The target is a MaoC family dehydratase from Chryseobacterium.

Target sequence: MITINSFDEYSSFVGKIIGTSDWHLVDQEQINKFAEATLDYQWIHVDKQKAESEGPFKSTIAHGYLLISLIPYLWKQIADVRNVKMEINYGIENFKFGQAVPVNSLIKLQATIKSVNNLKGTVKVIVEAKLFIKDYAKPAYVGDVVFLYHFI

Starting nanobody, numbered sequentially along the chain: QVQLVESGGGLVQAGGSLRLSCAASGRTDSIDAMGWFRQAPGKERDIVAAIDLNDGEEYYADSVKGRFTISRDNAKNTVYLQMNSLKPEDTAVYYCNAESYDSGGYLIGQSWGQGTQVTVSS

Folding the sequences together gives this model.
Amino acid sequence: MITINSFDEYSSFVGKIIGTSDWHLVDQEQINKFAEATLDYQWIHVDKQKAESEGPFKSTIAHGYLLISLIPYLWKQIADVRNVKMEINYGIENFKFGQAVPVNSLIKLQATIKSVNNLKGTVKVIVEAKLFIKDYAKPAYVGDVVFLYHFI
Amino acid sequence: QVQLVESGGGLVQAGGSLRLSCAASGRTDSIDAMGWFRQAPGKERDIVAAIDLNDGEEYYADSVKGRFTISRDNAKNTVYLQMNSLKPEDTAVYYCNAESYDSGGYLIGQSWGQGTQVTVSS
């Protein structure tokens, strides 16, 4: 985990991979809670018997959006951004879903700083997020996450 | 029904370079991605680098980006890993992996090589 204390420190990381999260287990309980929270009960996510017998993976799979929704949690294992008056999850851009994530897979986030710009006191940071699945070559997604900061 | 043979491992001094090769045979027209994984003593096997053979996208582990480069030779169904600026922590058995996907992009097949030892001395 790295510490970032200012706009200038953040800027020094542009173009660099700054780290990876720990492995995170995506279990059926987490998938079911996400289904309940979003009202997305599609059978491939929640119906074990049907997913195993009729599905292409012989298991349930995580929602693609669950995997994106985990970014703030996984990001905090990679970077500690300090001296912040305000931080906003501003956007997501250019996400391409790749490999589906079966239940009980281990995932980890790799983060690369793509840009850091000071826009009249609001610092806009673009982070490339790659989500790897243990023992799979193709990631579950690649995309950009946009954070806004006001530093103290 | 895909066979993978790694070569190019060995003993090298820290700061040195090695180039691993993985030759695929059998039903190679079904391969959609190839990659390299490694397992150091007492550690879990983890991704090193991968390449999607359909669009050429490359993926790298944080610990090797900037030092390792994955590439391919489609005429020979071979994938290479160029390893530069080697460190003692790169010491591991390196495994080649091949993946097949369905039309939706989901994994339907996976093959592993037997592994090749890389040892980086300090």

All structures and binding effects described here are predicted by computer, and none has been measured.

Trial 1 makes the change Glu99Phe in the binder's CDR3. The glutamate lies against target Tyr136 and Ala137 and hydrogen-bonds to the Ala137 backbone. Predicted affinity decreases, and the starting design remains the baseline. No reliable pose emerges, possibly because a phenyl ring cannot replace that hydrogen bond.

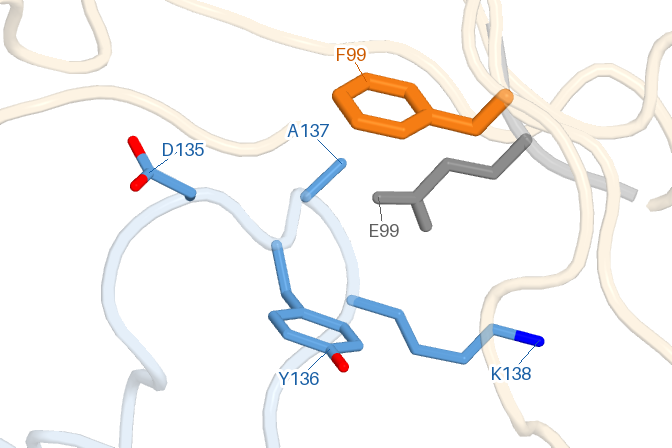
Glu99Phe near target Tyr136 and Ala137, with the old side chain gray, the new one orange and target residues blue. Only one of the repeated predictions is pictured each time, with dashes for its possible hydrogen bonds; only those that persist from model to model count as bonds in the text.

Trial 2 is Tyr59Ile in CDR2, where the tyrosine rests on target Lys130 and Pro139. The variant comes out far ahead in the prediction and becomes the baseline. Isoleucine contacts target Phe132 and Pro139, and binder Gly105 gains backbone hydrogen bonds to target Gln99 and Lys138. Some contacts disappear, including the salt bridge from binder Asp52 to target Lys138. A smaller nonpolar side chain may suit this hydrophobic patch and let CDR3 settle differently.

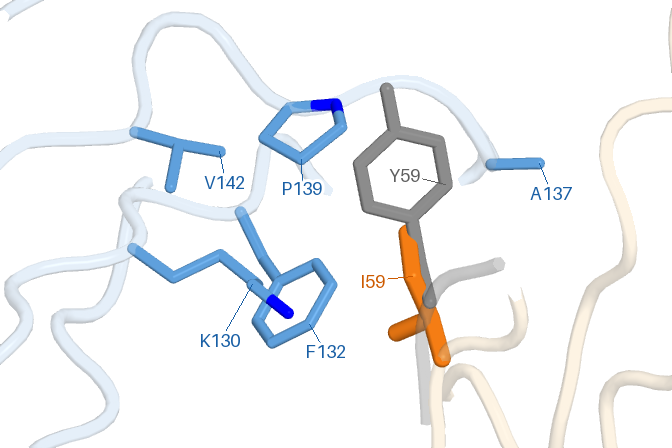
Tyr59Ile beside target Lys130, Phe132 and Pro139.

Trial 3 tests Glu99Gln. In the baseline, the glutamate touches target Tyr136 and Ala137 and hydrogen-bonds to the backbone of Ala137 and Lys138. This variant is expected to be a much weaker binder, and its placement is uncertain. Glutamine is nearly the same size but neutral, which suggests that the carboxylate matters, probably as an acceptor for backbone NH groups.

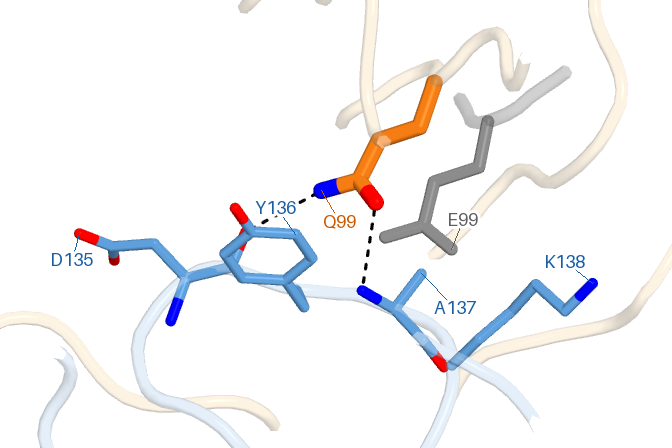
Glu99Gln beside target Tyr136, Ala137 and Lys138.

Trial 4 combines Asp32Asn + Gly104Leu + Tyr106Phe + Leu107Lys. The first two positions have no lasting contact with the target. Tyr106 lies on target Phe57, Gln99 and Ala100, while Leu107 touches target Tyr136 and makes a backbone hydrogen bond to Gln99. Predicted affinity increases, and all four changes join the baseline.

Phe106 keeps the tyrosine's partners and adds target Gly98. Lys107 keeps the leucine's contacts and adds a hydrogen bond to the backbone of target Asp135. Elsewhere, the Asp52 salt bridge returns and binder Glu44 meets target Trp23, although binder Ile47 and Ile59 leave target Phe132. A better-seated ring and a lysine that both packs and donates a hydrogen bond could explain the gain, but no change can be credited alone.

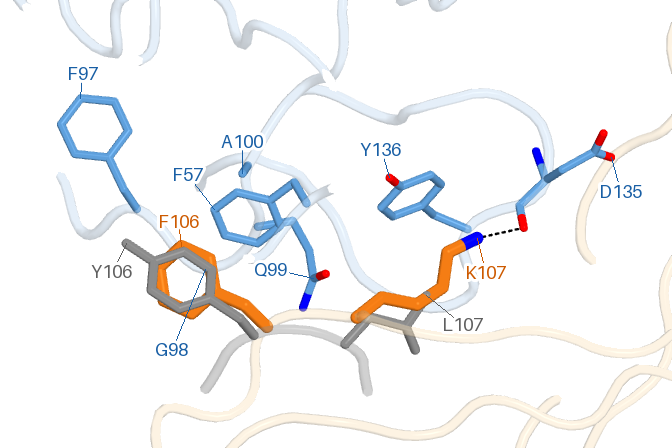
Tyr106Phe + Leu107Lys with target Phe57, Gly98, Gln99, Asp135 and Tyr136.

Trial 5 introduces Glu99Lys + Phe106Tyr + Lys107Arg + Ile108Val. In order, the old residues bond to target Ala137, cover the Phe57 patch, bond to Gln99 and Asp135, and graze Pro56. The design falls far behind in the prediction, with no dependable pose. Reversing the charge at binder position 99 is a plausible cause, though it is not isolated.

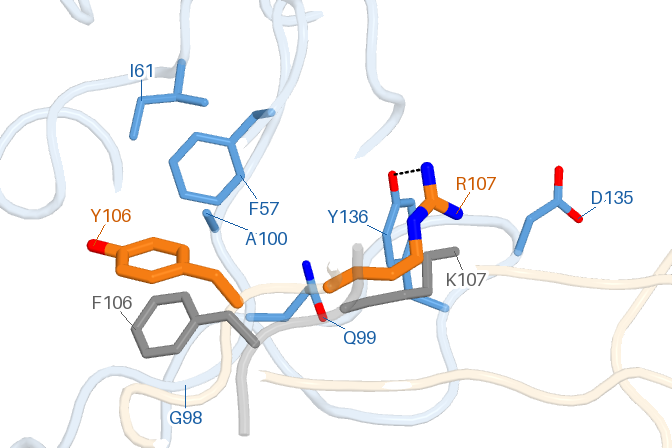
Phe106Tyr + Lys107Arg near target Phe57, Gln99 and Asp135.

Trial 6 is Ala50Ile + Tyr101Leu + Phe106His + Ile108Leu. Ala50 and Ile108 only brush target Ala137 and Pro56, respectively, while Tyr101 lies against target Lys138 and Phe106 covers the Phe57 patch. Predicted affinity decreases sharply. New contacts cannot be assigned, but removing one ring and making another more polar may weaken CDR3 packing.

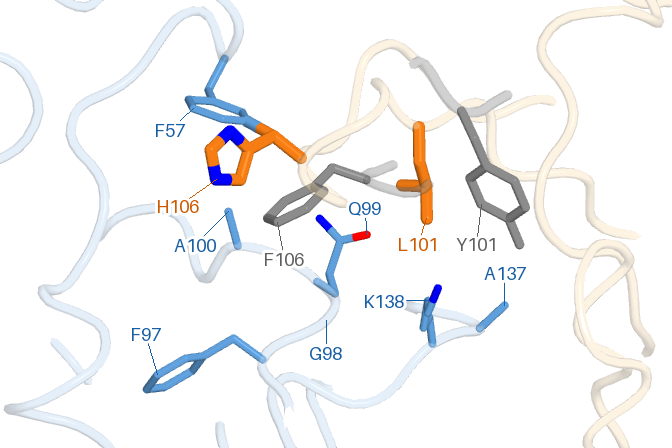
Phe106His + Tyr101Leu near target Phe57, Ala100 and Lys138.

Trial 7 brings Ile59Leu + Glu99Gly + Tyr101Arg + Gly105His. Ile59 now just skims target Ala137 and Lys138, the respective partners of Glu99 and Tyr101, and the Gly105 backbone bonds to target Gln99. A much weaker binder is expected. The pose is unresolved, perhaps because the carboxylate is gone and a positive charge arrives near target Lys138.

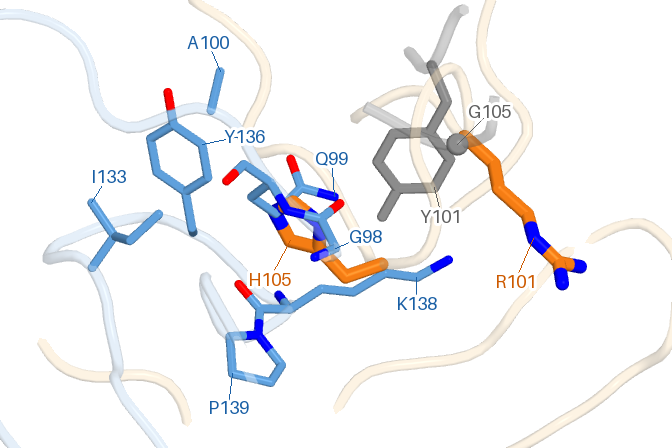
Gly105His + Tyr101Arg, overlaid on the baseline pose, with target Gln99 and Lys138.

Trial 8 applies Ala50Pro + Ile59Val + Phe106Ser + Ile108Leu. Of the old residues, only Phe106 packs firmly, against target Phe57 and Gly98 to Ala100. The variant comes out well behind in the prediction and cannot be placed reliably. Serine probably leaves that patch uncovered, and proline may also distort the binder's backbone.

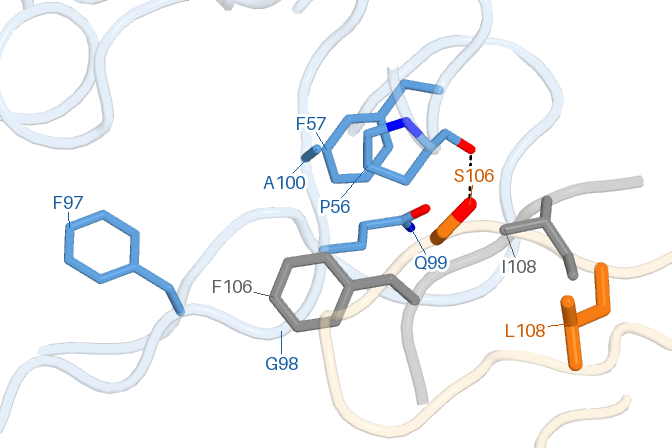
Phe106Ser + Ile108Leu beside target Pro56, Phe57 and Gln99.

Trial 9 makes Phe106Thr alone, replacing the ring that spans target Phe57, Gly98, Gln99 and Ala100. There is a large decrease in predicted affinity. Threonine reaches only target Phe57, and binder Asp52 loses its salt bridge, although some packing returns elsewhere. A short, polar side chain appears unable to cover this surface.

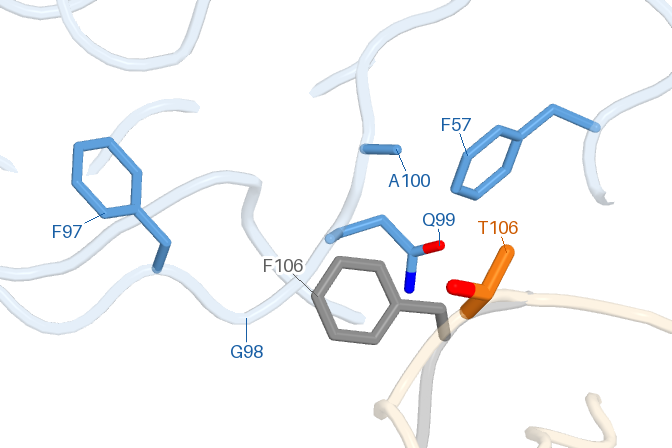
Phe106Thr with target Phe57, Gly98, Gln99 and Ala100.

Trial 10 groups Asp52Asn + Gly105Ala + Lys107Gln + Ile108Met. Asp52 pairs with target Lys138, Gly105 and Lys107 bond to target Gln99, Lys107 also holds target Asp135 and Tyr136, and Ile108 grazes target Pro56. The design is expected to be a far weaker binder. No trustworthy pose is found, and neutralizing two charged interface residues may contribute.

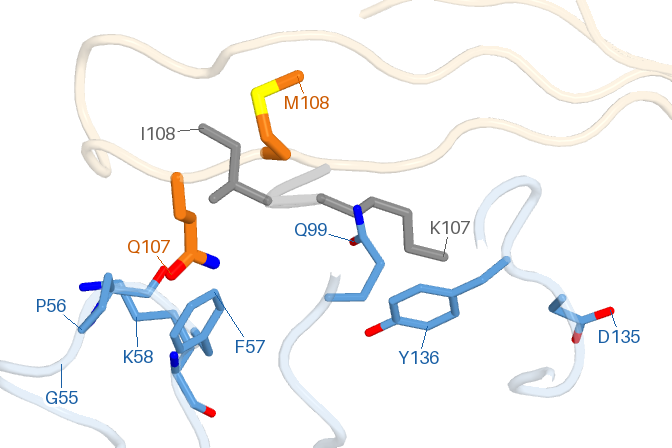
Lys107Gln + Ile108Met, overlaid on the baseline pose, near target Pro56, Gln99 and Asp135.

Trial 11 is Asp52Trp + Glu99Asn + Tyr101Trp + Gly105Arg. The first three old residues gather around target Ala137 and Lys138, and Gly105 bonds to target Gln99. Predicted affinity decreases steeply, and the binding geometry is uncertain. Removing both acids while adding bulk and positive charge probably suits the target lysine poorly.

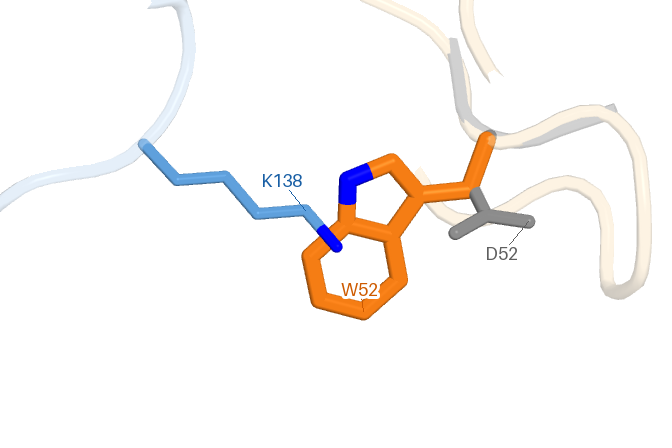
Asp52Trp, overlaid on the baseline pose, beside target Lys138.

Trial 12 tests Tyr101Gly, removing the ring that lies against target Lys138. The prediction puts it far behind the baseline, without a settled pose. This single change suggests that the tyrosine matters, whether by packing along the lysine's carbon chain or by keeping CDR3 less flexible than glycine does.

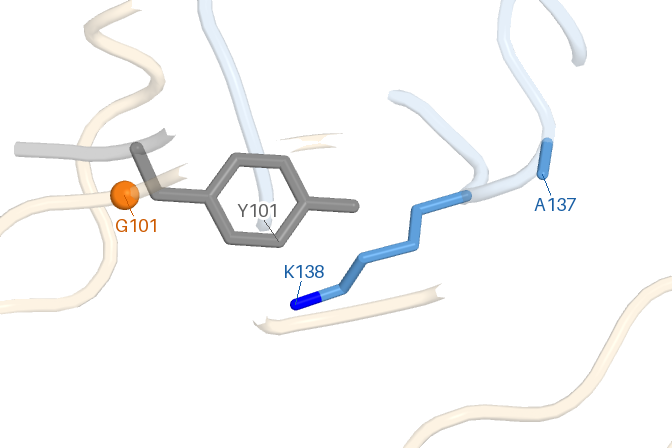
Tyr101Gly near target Ala137 and Lys138.

Trial 13 makes Ile108Tyr at a position in only light contact with target Pro56. The result is expected to be a much weaker binder. Tyrosine finds no stable partner. Binder Ile47 and Gly105 gain contacts, but Asp52 loses its salt bridge, Phe106 leaves target Gly98 and Lys107 loses its bond to target Asp135. The larger ring may act indirectly by shifting the loop.

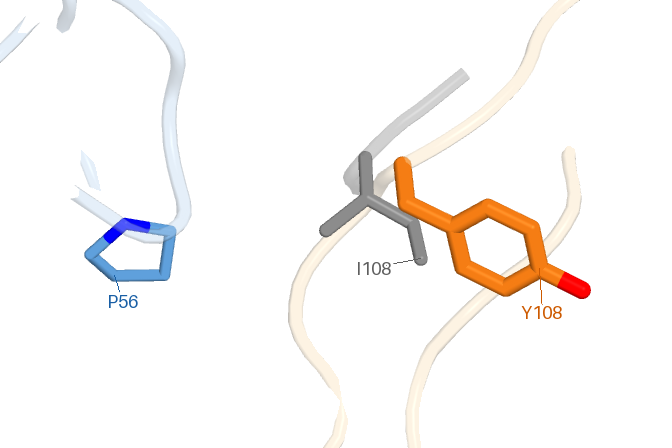
Ile108Tyr beside target Pro56.

Trial 14 combines Ile59Tyr + Ser103Glu + Phe106Tyr + Lys107Leu, restoring three starting residues. Ile59 skims target Ala137 and Lys138, Ser103 has no steady partner, Phe106 covers the target's Phe57 patch, and Lys107 holds target Gln99, Asp135 and Tyr136. Predicted affinity decreases greatly, and the binder shifts. Tyr59 meets target Lys130, Phe132 and Pro139, but Tyr106 keeps only target Phe57 and Leu107 only target Tyr136. The hydrogen bonds to target Gln99 vanish, so the added CDR2 packing may come at the expense of CDR3.

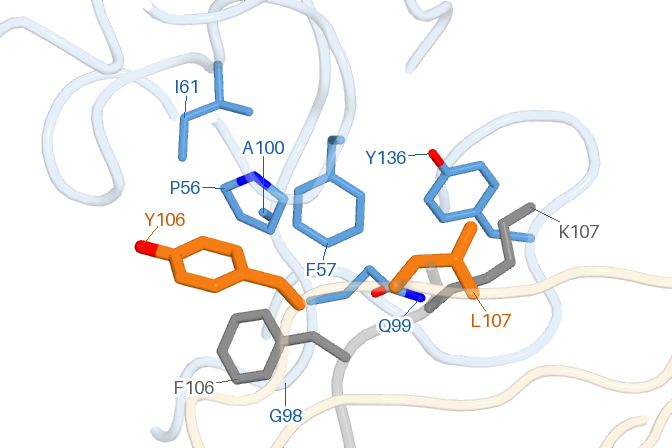
Phe106Tyr + Lys107Leu with target Phe57, Gln99 and Tyr136.

Trial 15 introduces Glu99His + Gly105His + Phe106His + Lys107Tyr. Between them, the old residues hydrogen-bond to target Ala137, Gln99 and Asp135 and cover Phe57. The variant comes out far behind in the prediction. With no credible pose, the cause is unclear, though losing the glutamate and lysine hydrogen bonds could contribute.

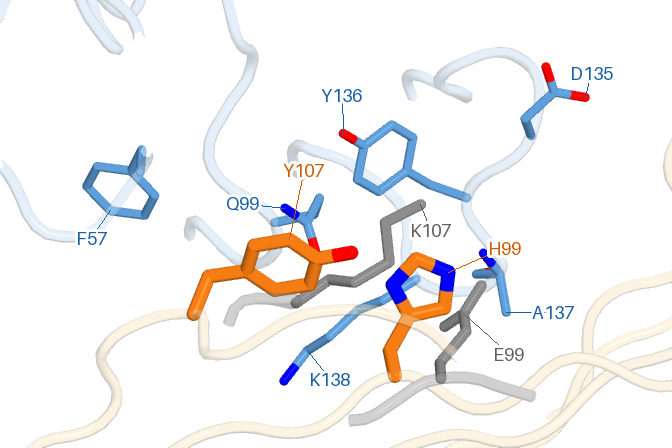
Lys107Tyr + Glu99His near target Gln99, Asp135 and Ala137.

Trial 16 is Ala50Thr + Glu99Ser + Tyr101Phe + Gly105Ser. Ala50 brushes target Ala137 and Glu99 bonds to it, while Tyr101 and Gly105 engage target Lys138 and Gln99. A much weaker binder is expected, and its position is undetermined. Phenylalanine preserves the ring, but binder Ser99 is uncharged and probably too short to stand in for glutamate.

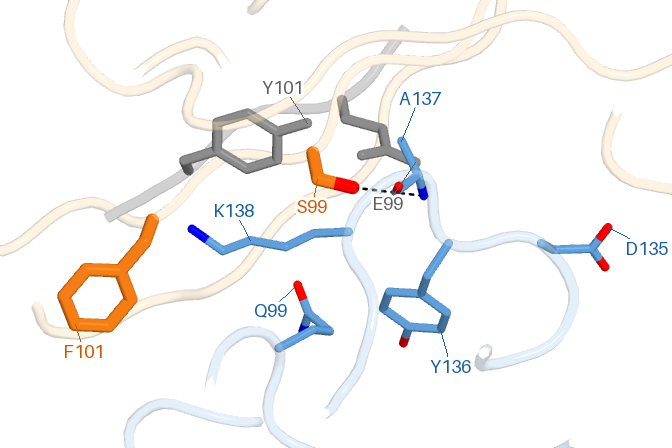
Glu99Ser + Tyr101Phe beside target Ala137 and Lys138.

Trial 17 applies Glu99Asp + Tyr101Asp + Gly105Ile + Phe106Arg. The old residues contact target Ala137, Lys138, Gln99 and the Phe57 patch, respectively. Predicted affinity decreases markedly, leaving no reliable pose. Binder position 99 keeps its charge with less reach, but both aromatic rings and the glycine also go, so aspartate cannot be judged separately.

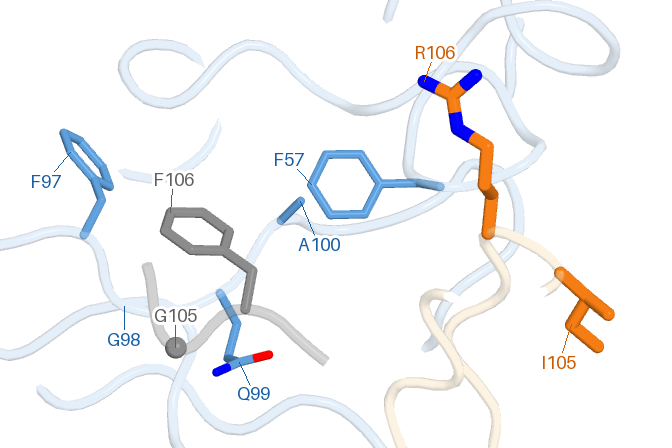
Phe106Arg + Gly105Ile, overlaid on the baseline pose, near target Phe57, Gly98 and Gln99.

The best design overall is that of trial 4, carrying Asp32Asn + Tyr59Ile + Gly104Leu + Tyr106Phe + Leu107Lys. It is expected to be a much stronger binder than the start, and its interface is modelled with confidence.

Final sequence: QVQLVESGGGLVQAGGSLRLSCAASGRTDSINAMGWFRQAPGKERDIVAAIDLNDGEEIYADSVKGRFTISRDNAKNTVYLQMNSLKPEDTAVYYCNAESYDSLGFKIGQSWGQGTQVTVSS

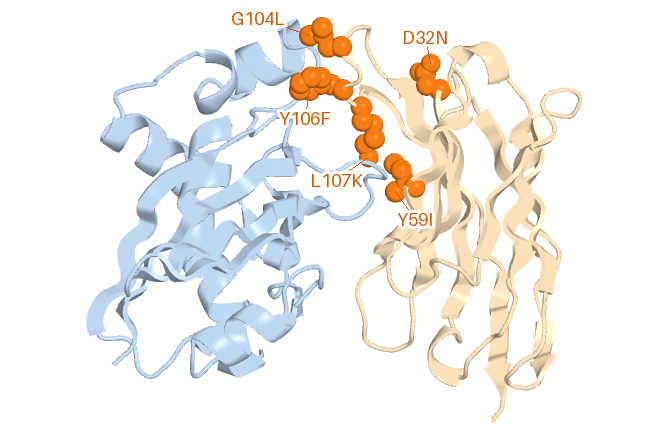
The final complex, with the target pale blue, the binder pale orange and side chains that differ from the start as orange spheres.

The predictions favor a binder that grips the target's Lys134 to Lys138 loop while covering Phe57 and Gly98 to Ala100. Single changes give the clearest support for a glutamate at binder position 99 to bond to the target backbone, a tyrosine at 101 against target Lys138, a broad ring such as phenylalanine at 106, and isoleucine over tyrosine at 59 and 108. Binder Asp52, Gly105 and Lys107 add a salt bridge and hydrogen bonds, but are tested only in combinations.

The unvaried framework also contributes in the model. Binder Glu44, Arg45 and Asp46 pair with target Lys134, Asp135 and Lys108, respectively, and binder Phe37, Ile47 and Trp112 lie against the target loop. The predictions argue against removing the carboxylate at binder position 99, shrinking the rings at 101 or 106, and treating a lightly contacting position such as 108 as free space.